# Reading a nanobody interface with ammonia monooxygenase

The target is a bacterial ammonia monooxygenase, or possibly one domain of it: MKLRRWGDRAGEREGLTFWCPGCQGPHAVTTRGPGAWTFNGDLDAPVFSPSVLVQAEYPDGRRVCHSFVGMGGAPAGHIVFLSDCTHALAGQTVPLPDWPGT

The starting binder is a nanobody (VHH) of 121 residues: QWQLVESGGGLVQAGGSLRLSCTASGFTGPPAVMAWYRQTAGNEREWVAFIEINGYADYAKSVKGRFTISRDNAKNTVYLQMNSLKPEDTAVYYCATWRQRRGTNEYYQYWGQGTPVTVSS

Backbone model:
């Protein structure tokens, strides 16, 4: 399973999580509300639009993970990391993995 | 202002237990995702456990069966119950969450300050 669905009790927020192999951790997208991503509805070959940009502040500088899932040069079932990523997969396209616990 | 405050770390003998807590403030509601990571000297932070707002949880292989993540959404708090501790579990444990800026497709990942855990043999 590549995606996990989430939603709060009130139903006001919902989205999907995926395992990012570049960050070795979860990333989330929202699929309803302001700033939501579009999602093609395919749990095995997801496409999110626009790109997924995650930023974090570390003591030694900022970390960036910037990707397209299923688009922007990534084939179906793949994720492409843009060159501004600060992790080892910058500039690479890899299969979107299953969650490590599945 | 987002803030994550961890507590509950300390010194424990192998086979013992600890319960870590992380309280998030500055949210307008409970975060969709909270996680625990850990870091040893000279290494990158490694993922330990993850919990979604619905209570679904997952774990790194090295801790599955020994650690349990849980959350109390009314308190915006995530817990990590660590049982059967081993010296290999010695690390600084960090709480993490992700926040989307309203009206954007940008996420910011936030870390707590870390809580040190030492497991003696």
């Amino acid at each position: 399973m590549k995606l996990r669905r989430w939603g709060d009790r009130a139903g006001e927020r919902e989205g999907l999580t995926f395992w990012c192999p570049g960050c070795q951790g979860p990333h989330a997208v929202t699929t309803r509300g302001p700033g939501a991503w579009t999602f093609n509805g395919d749990l095995d070959a997801p496409v999110f639009s626009p790109s997924v940009l995650v930023q974090a502040e570390y003591p030694d500088g900022r970390r960036v993970c910037h990707s397209f899932v299923g688009m922007g040069g990534a084939p179906a079932g793949h994720i492409v990391f843009l060159s501004d990523c600060t992790h080892a997969l910058a500039g690479q396209t890899v299969p979107l993995p299953d969650w490590p616990g599945t | 202002q987002w803030q994550l405050v961890e507590s509950g770390g300390g010194l424990v003998q192998a086979g013992g237990s600890l319960r870590l807590s992380c309280t998030a403030s500055g949210f307008t509601g409970p975060p969709a995702v909270m996680a625990w990571y850990r870091q040893t000297a000279g290494n990158e932070r490694e993922w330990v456990a993850f919990i979604e707002i619905n209570g679904y949880a997952d774990y790194a292989k090295s801790v599955k069966g020994r650690f349990t993540i849980s959350r109390d959404n009314a308190k915006n708090t995530v817990y990590l119950q660590m049982n059967s501790l081993k010296p290999e579990d010695t690390a600084v444990y960090y709480c993490a969450t992700w926040r989307q800026r309203r009206g954007t497709n940008e996420y910011y990942q936030y870390w707590g300050q870390g809580t040190p855990v030492t497991v003696s043999s």

The site consists of target strands and their adjoining loops. The binder's CDR3 runs along one strand, pairing backbone to backbone with target L53 and Q55. CDR2 sits by target W6 and its charged neighbours R4 and D8, while CDR1 reaches target R13 and the framework rests against target W19 and Y58. Numbering is sequential along each chain and follows no antibody scheme.

All structures and outcomes here are computed, with nothing measured at the bench. Each mutant is made from the best design so far, the incumbent, and compared with it.

## CDR2 and the patch around target W6

N54D, in CDR2, gives a predicted gain and becomes the incumbent. The asparagine only grazes target R5, W6 and G7, whereas the aspartate forms a salt bridge with target R4 and lies against W6. The two side chains are nearly the same size, so the likely benefit is a negative charge within reach of an arginine.

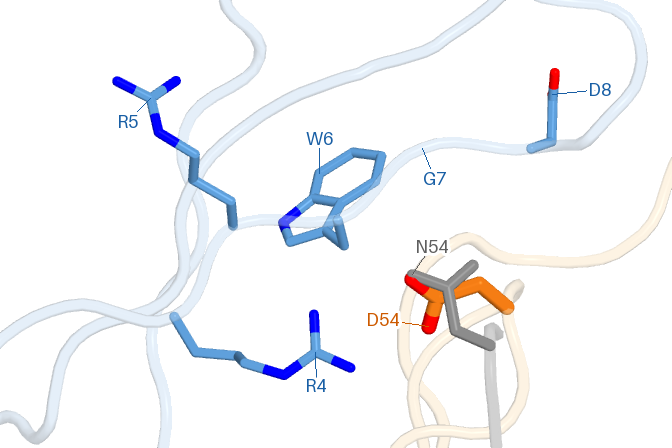
N54D beside target R4, R5 and W6, with the old side chain in gray, the new one in orange and target residues in blue. These views use one predicted model apiece and draw its polar contacts as dashes; the text follows the consensus of the predictions, so the two can differ.

Next door, I53R has a strongly negative predicted effect. The isoleucine sits against target W6 and D8, and with arginine the binder cannot be placed reliably. A positive charge near D8 might look attractive, but the compact hydrophobic contact with the tryptophan probably matters more.

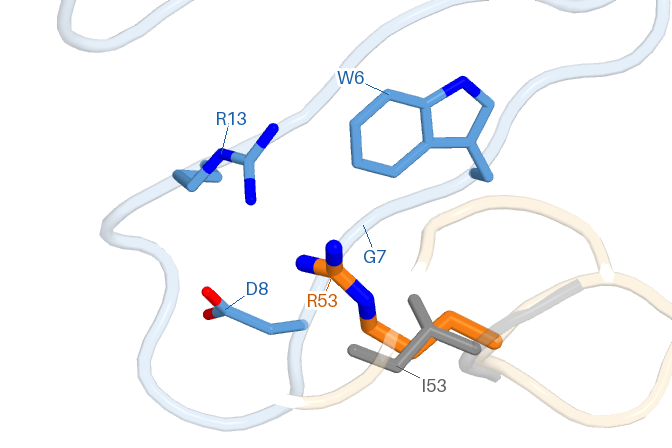
I53R with target W6, G7, D8 and R13.

## Along CDR3, and across to CDR1 and CDR2

Y107R+Y108D is predicted to be neutral, so the incumbent stays. Binder Y107 lies against target A28, W37 and V54. Arginine keeps the contacts with A28 and W37, preserves the strand pairing and adds a hydrogen bond to the A28 backbone. Its long stem may partly stand in for the ring. At binder position 108, aspartate gives up most of the tyrosine's contact with target Q55.

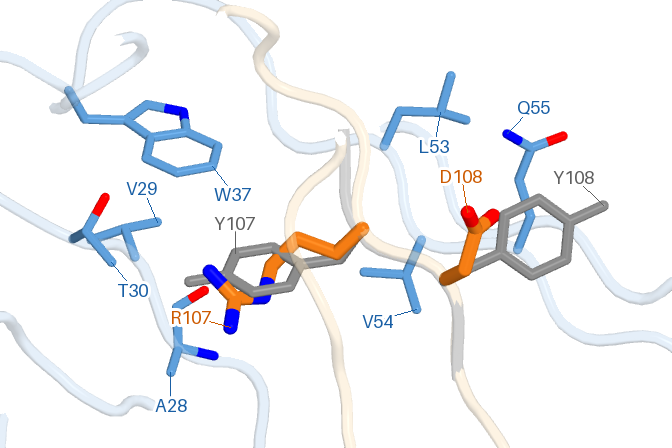
Y107R+Y108D among target A28, W37, L53, V54 and Q55.

N105Q+Y108W also leaves the prediction about where it was. Glutamine stays against target W37 and P50, with its hydrogen bond going to the backbone of A36 instead of G35. Tryptophan spreads beyond target Q55 onto A56, E57 and R62, while binder E106 loses its contact with target L53. The wider footprint brings no net advantage.

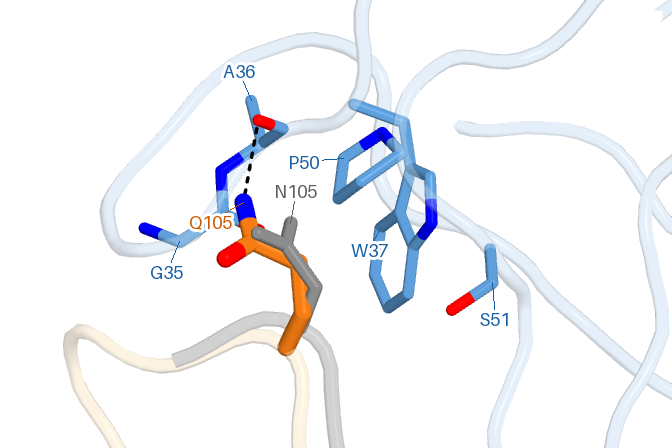
N105Q, from the double mutant, beside target G35, A36, W37 and P50.

In CDR1, P31Y brings a predicted loss. Both side chains merely brush target R13, so the contacts do not explain it. One possibility is that proline's rigidity helps hold the loop in shape.

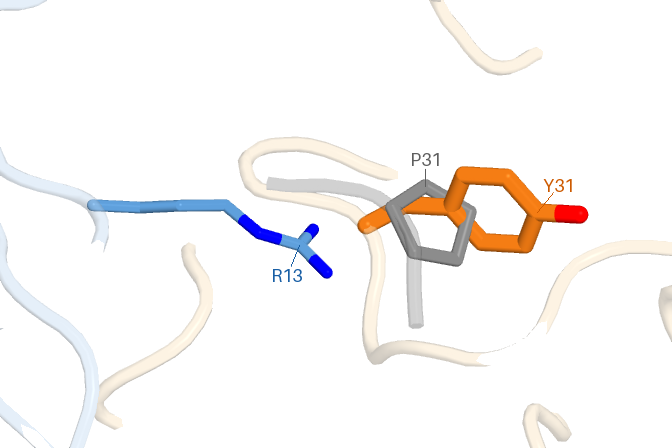
P31Y next to target R13.

Back in CDR3, E106Y makes no appreciable predicted difference. Glutamate leans on target L53, and tyrosine does the same while also reaching Q55. Since an acid and an aromatic serve about equally, the charge seems dispensable in this design.

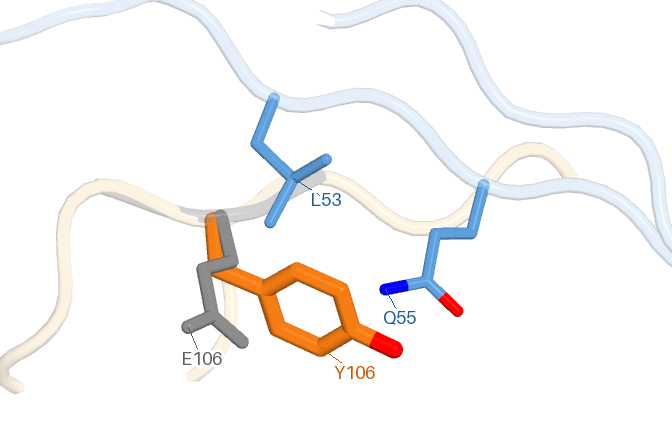
E106Y alongside target L53 and Q55.

On its own, N105Q has a neutral predicted effect and is set aside. The longer amide keeps the hydrogen bond to the target G35 backbone, adds one to A36 and still rests on W37 and P50. Binder E106 again comes away from target L53, which might offset the added bond.

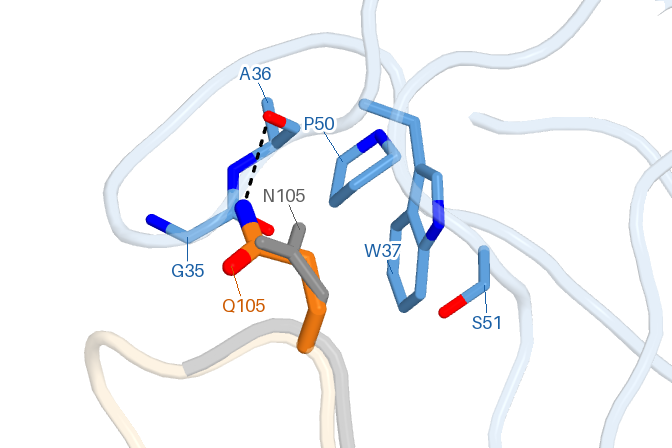
N105Q with target G35, A36, W37 and P50.

I53E+G103L produces a large predicted loss. In the incumbent, binder I53 contacts target W6 and D8, while binder G103 skims target P34 and G35. The mutant has no dependable binding geometry to inspect. The I53R result makes the missing isoleucine a suspect, but replacing a flexible glycine could also strain CDR3, and the two effects cannot be separated.

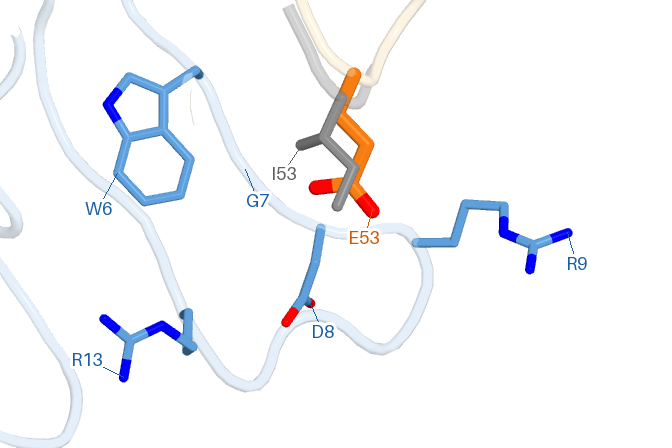
I53E, from the double mutant, near target W6, D8, R9 and R13.

For Q109A, the predicted effect is negative. Alanine keeps both the backbone hydrogen bond with target Q55 and the contact with A56, so the local contacts offer no explanation. Farther away, binder D54 loses its contact with target W6, hinting that trimming this CDR3 side chain may shift how the nanobody sits.

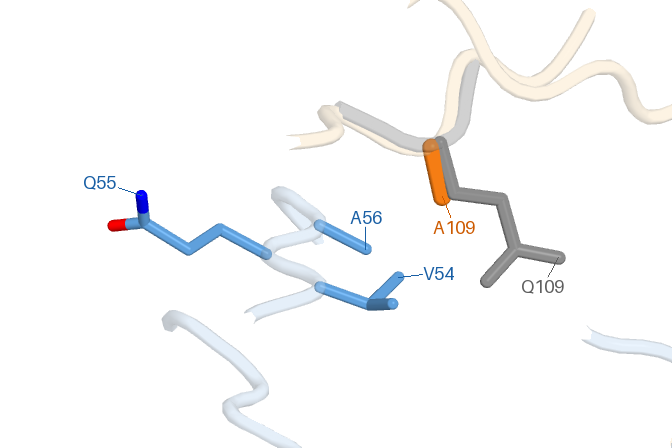
Q109A against target V54, Q55 and A56.

## The base of CDR3 and the edge of CDR2

W98L delivers a large predicted gain, and the incumbent now carries N54D+W98L. At the base of CDR3, tryptophan rests on target P26, whereas leucine settles against H27 and A28. Other contacts rearrange too: binder E106 gains a hydrogen bond to target Q55, binder Y107 trades target V54 for V29, and binder I53 reaches target G7. A plausible reading is that the smaller hydrophobic side chain fits this strand better and lets the surrounding loops seat more comfortably.

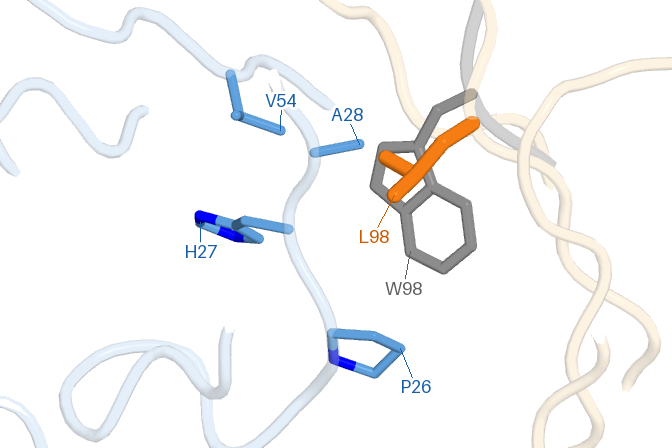
W98L with target P26, H27, A28 and V54.

D58S, in CDR2, comes out level in the prediction. Although D58 forms a salt bridge with target R4 in the starting model, in this incumbent it only skirts target W99, G101 and T102. Serine is similarly peripheral, just brushing target P100. The aspartate appears to contribute little here.

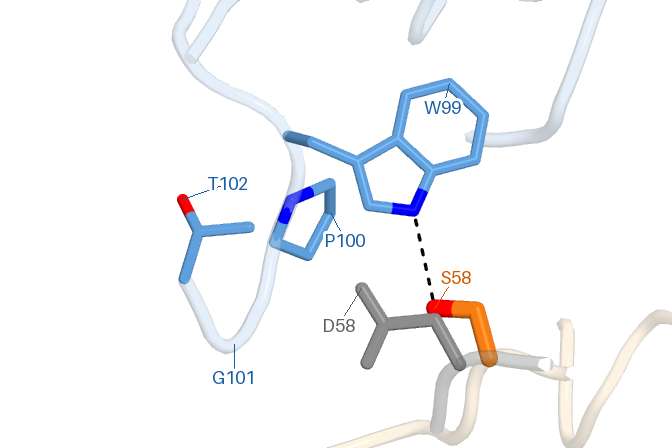
D58S near target W99, P100, G101 and T102.

## CDR3 from target W37 to E57

N105R yields neither a predicted gain nor a loss. Arginine hydrogen-bonds to the backbone of target A36 in place of G35 and still lies on W37 and P50. Backbone carbonyls can accept hydrogen bonds from many donors, which may explain why asparagine, glutamine and arginine all fit.

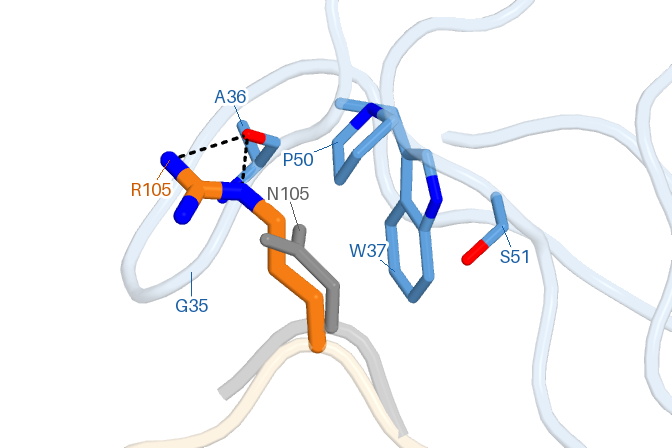
N105R beside target G35, A36, W37 and P50.

With L98V+Y107D, the predicted effect is strongly negative. The shorter valine loses leucine's hold on target H27 and A28 and finds no stable replacement. Aspartate keeps the strand pairing and touches target V54, but gives up the tyrosine's contacts with A28, V29 and W37 and its hydrogen bond to T30. Both mutations remove hydrophobic surface from the same patch, so either or both could be responsible.

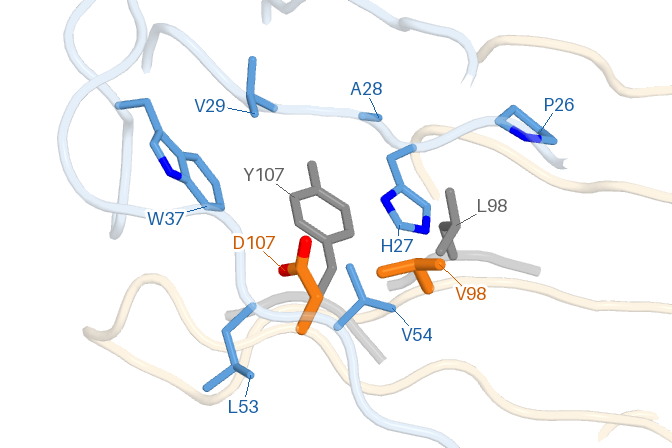
L98V+Y107D among target H27, A28, V29, W37 and V54.

N105Q+Y108R has a positive predicted effect, and both mutations join the incumbent. Glutamine again adds a hydrogen bond to the target A36 backbone. Binder Y108 lies across target Q55, A56 and E57 and hydrogen-bonds to E57, while the arginine replacing it makes only glancing contact with Q55 and E57. Close packing at position 108 therefore does not explain the gain, though longer-range attraction to the acidic E57 might.

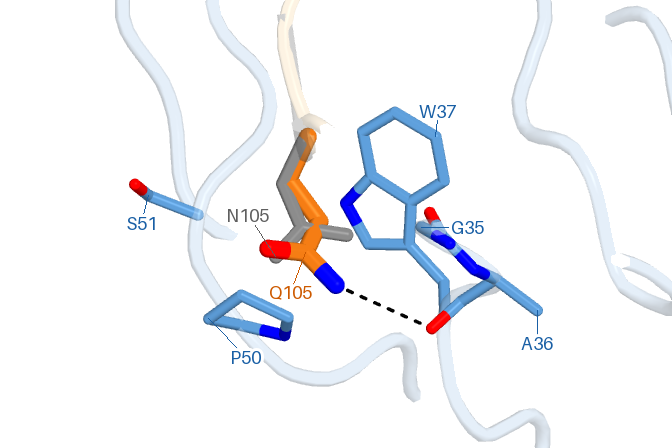
N105Q, from the pair with Y108R, beside target G35, A36, W37 and P50.

The reversion Q105N is predicted to be neutral, so glutamine stays. Asparagine drops the bond to target A36 while keeping G35, W37 and P50. This makes a useful control: binder R108 does about as well with either amide at position 105, which points to Y108R as the source of the preceding gain.

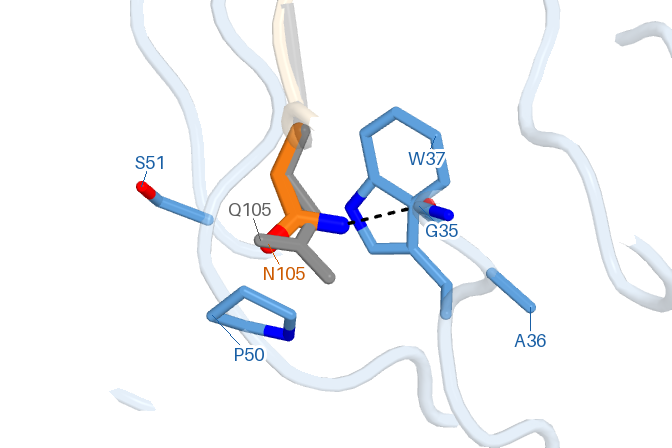
Q105N with target G35, A36, W37 and P50.

Y107L leads to a predicted loss. Leucine maintains the strand pairing and touches target W37 and V54, but no longer reaches A28 or V29 and has no hydroxyl to offer T30. Binder I53 and D54 also slip off target W6. Hydrophobicity alone seems insufficient at this position, where reach and a polar tip probably count as well.

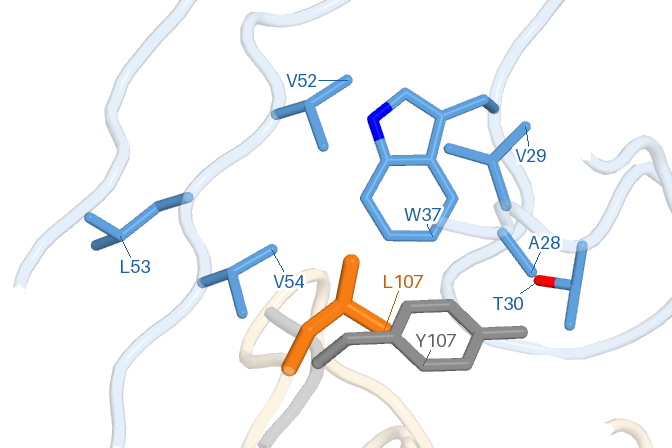
Y107L amid target A28, V29, T30, W37 and V54.

Reversing a charge with R108D has a negative predicted effect. Arginine lightly touches target Q55 and E57, and aspartate just grazes Q55. Elsewhere, binder L98 loses target A28 and binder E106 loses its hydrogen bond to target Q55. Giving up the attraction to target E57 is a plausible cause. Aspartate here was tolerated in Y107R+Y108D, so the evidence speaks more for a benefit of arginine than for a penalty on acid.

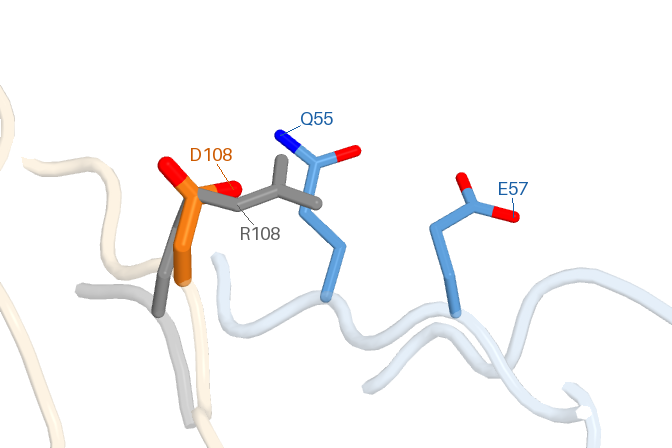
R108D near target Q55 and E57.

P30Q+Y107R results in a large predicted loss. In CDR1, glutamine retains the backbone hydrogen bond to target R13. Arginine keeps the strand pairing, lies against target A28, W37 and V54 and bonds to the A28 backbone, but lacks the tyrosine's links to V29 and T30. Y107R was part of a neutral pair earlier, so it cannot simply take the blame. The proline may brace CDR1, or the tyrosine may matter more in this incumbent.

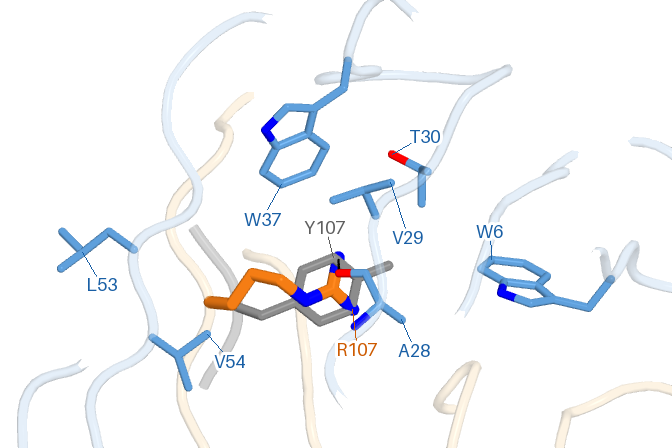
Y107R, from the double mutant, among target A28, V29, T30, W37 and V54.

## The whole interface

The best design carries N54D+W98L+N105Q+Y108R and shows a large predicted gain over the start. Its sequence is: QWQLVESGGGLVQAGGSLRLSCTASGFTGPPAVMAWYRQTAGNEREWVAFIEIDGYADYAKSVKGRFTISRDNAKNTVYLQMNSLKPEDTAVYYCATLRQRRGTQEYRQYWGQGTPVTVSS

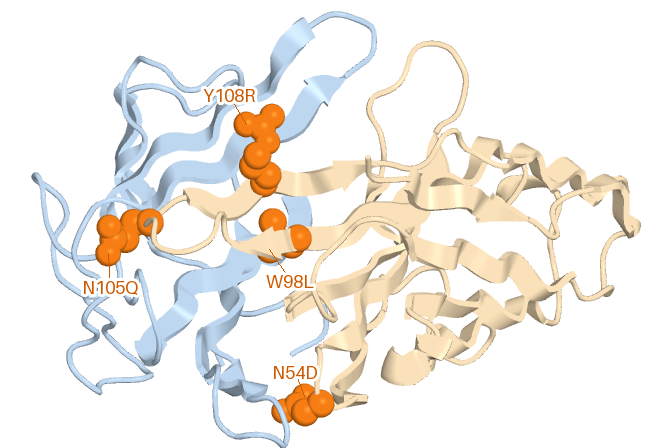
The whole final complex, with the target in pale blue, the binder in pale orange and the side chains that differ from the start as orange spheres.

The predictions favor a CDR3 that pairs with the target backbone at L53 and Q55 while its side chains cover the surface around A28 and W37. At binder position 98 they prefer a medium-sized hydrophobe, with leucine far ahead of tryptophan. Position 107 is well served by tyrosine, whose ring covers that surface and whose hydroxyl reaches target T30. Arginine is favored at 108, probably for its charge, and glutamine over alanine at 109. There is more freedom at 105, which accepts several hydrogen-bond donors, and at 106.

In CDR2, the predictions favor a hydrophobic isoleucine at 53 against target W6 and an aspartate at 54. The exact charge pairing is less certain: in the final model, target R4 forms its salt bridge with binder D58 instead of D54. Binder R45, W47, F50 and W111 also contact the target throughout much of the remaining site, although no mutant tests them.

The changes to avoid, by these predictions, are charged residues at binder position 53, shorter side chains at 107 or 109, and replacement of P31. Valine at 98 and changes to binder P30 or G103 deserve caution too, though each appears only in a double mutant. Added contacts alone are a poor guide on this target, where fit and well-placed charge seem to count for more than bulk.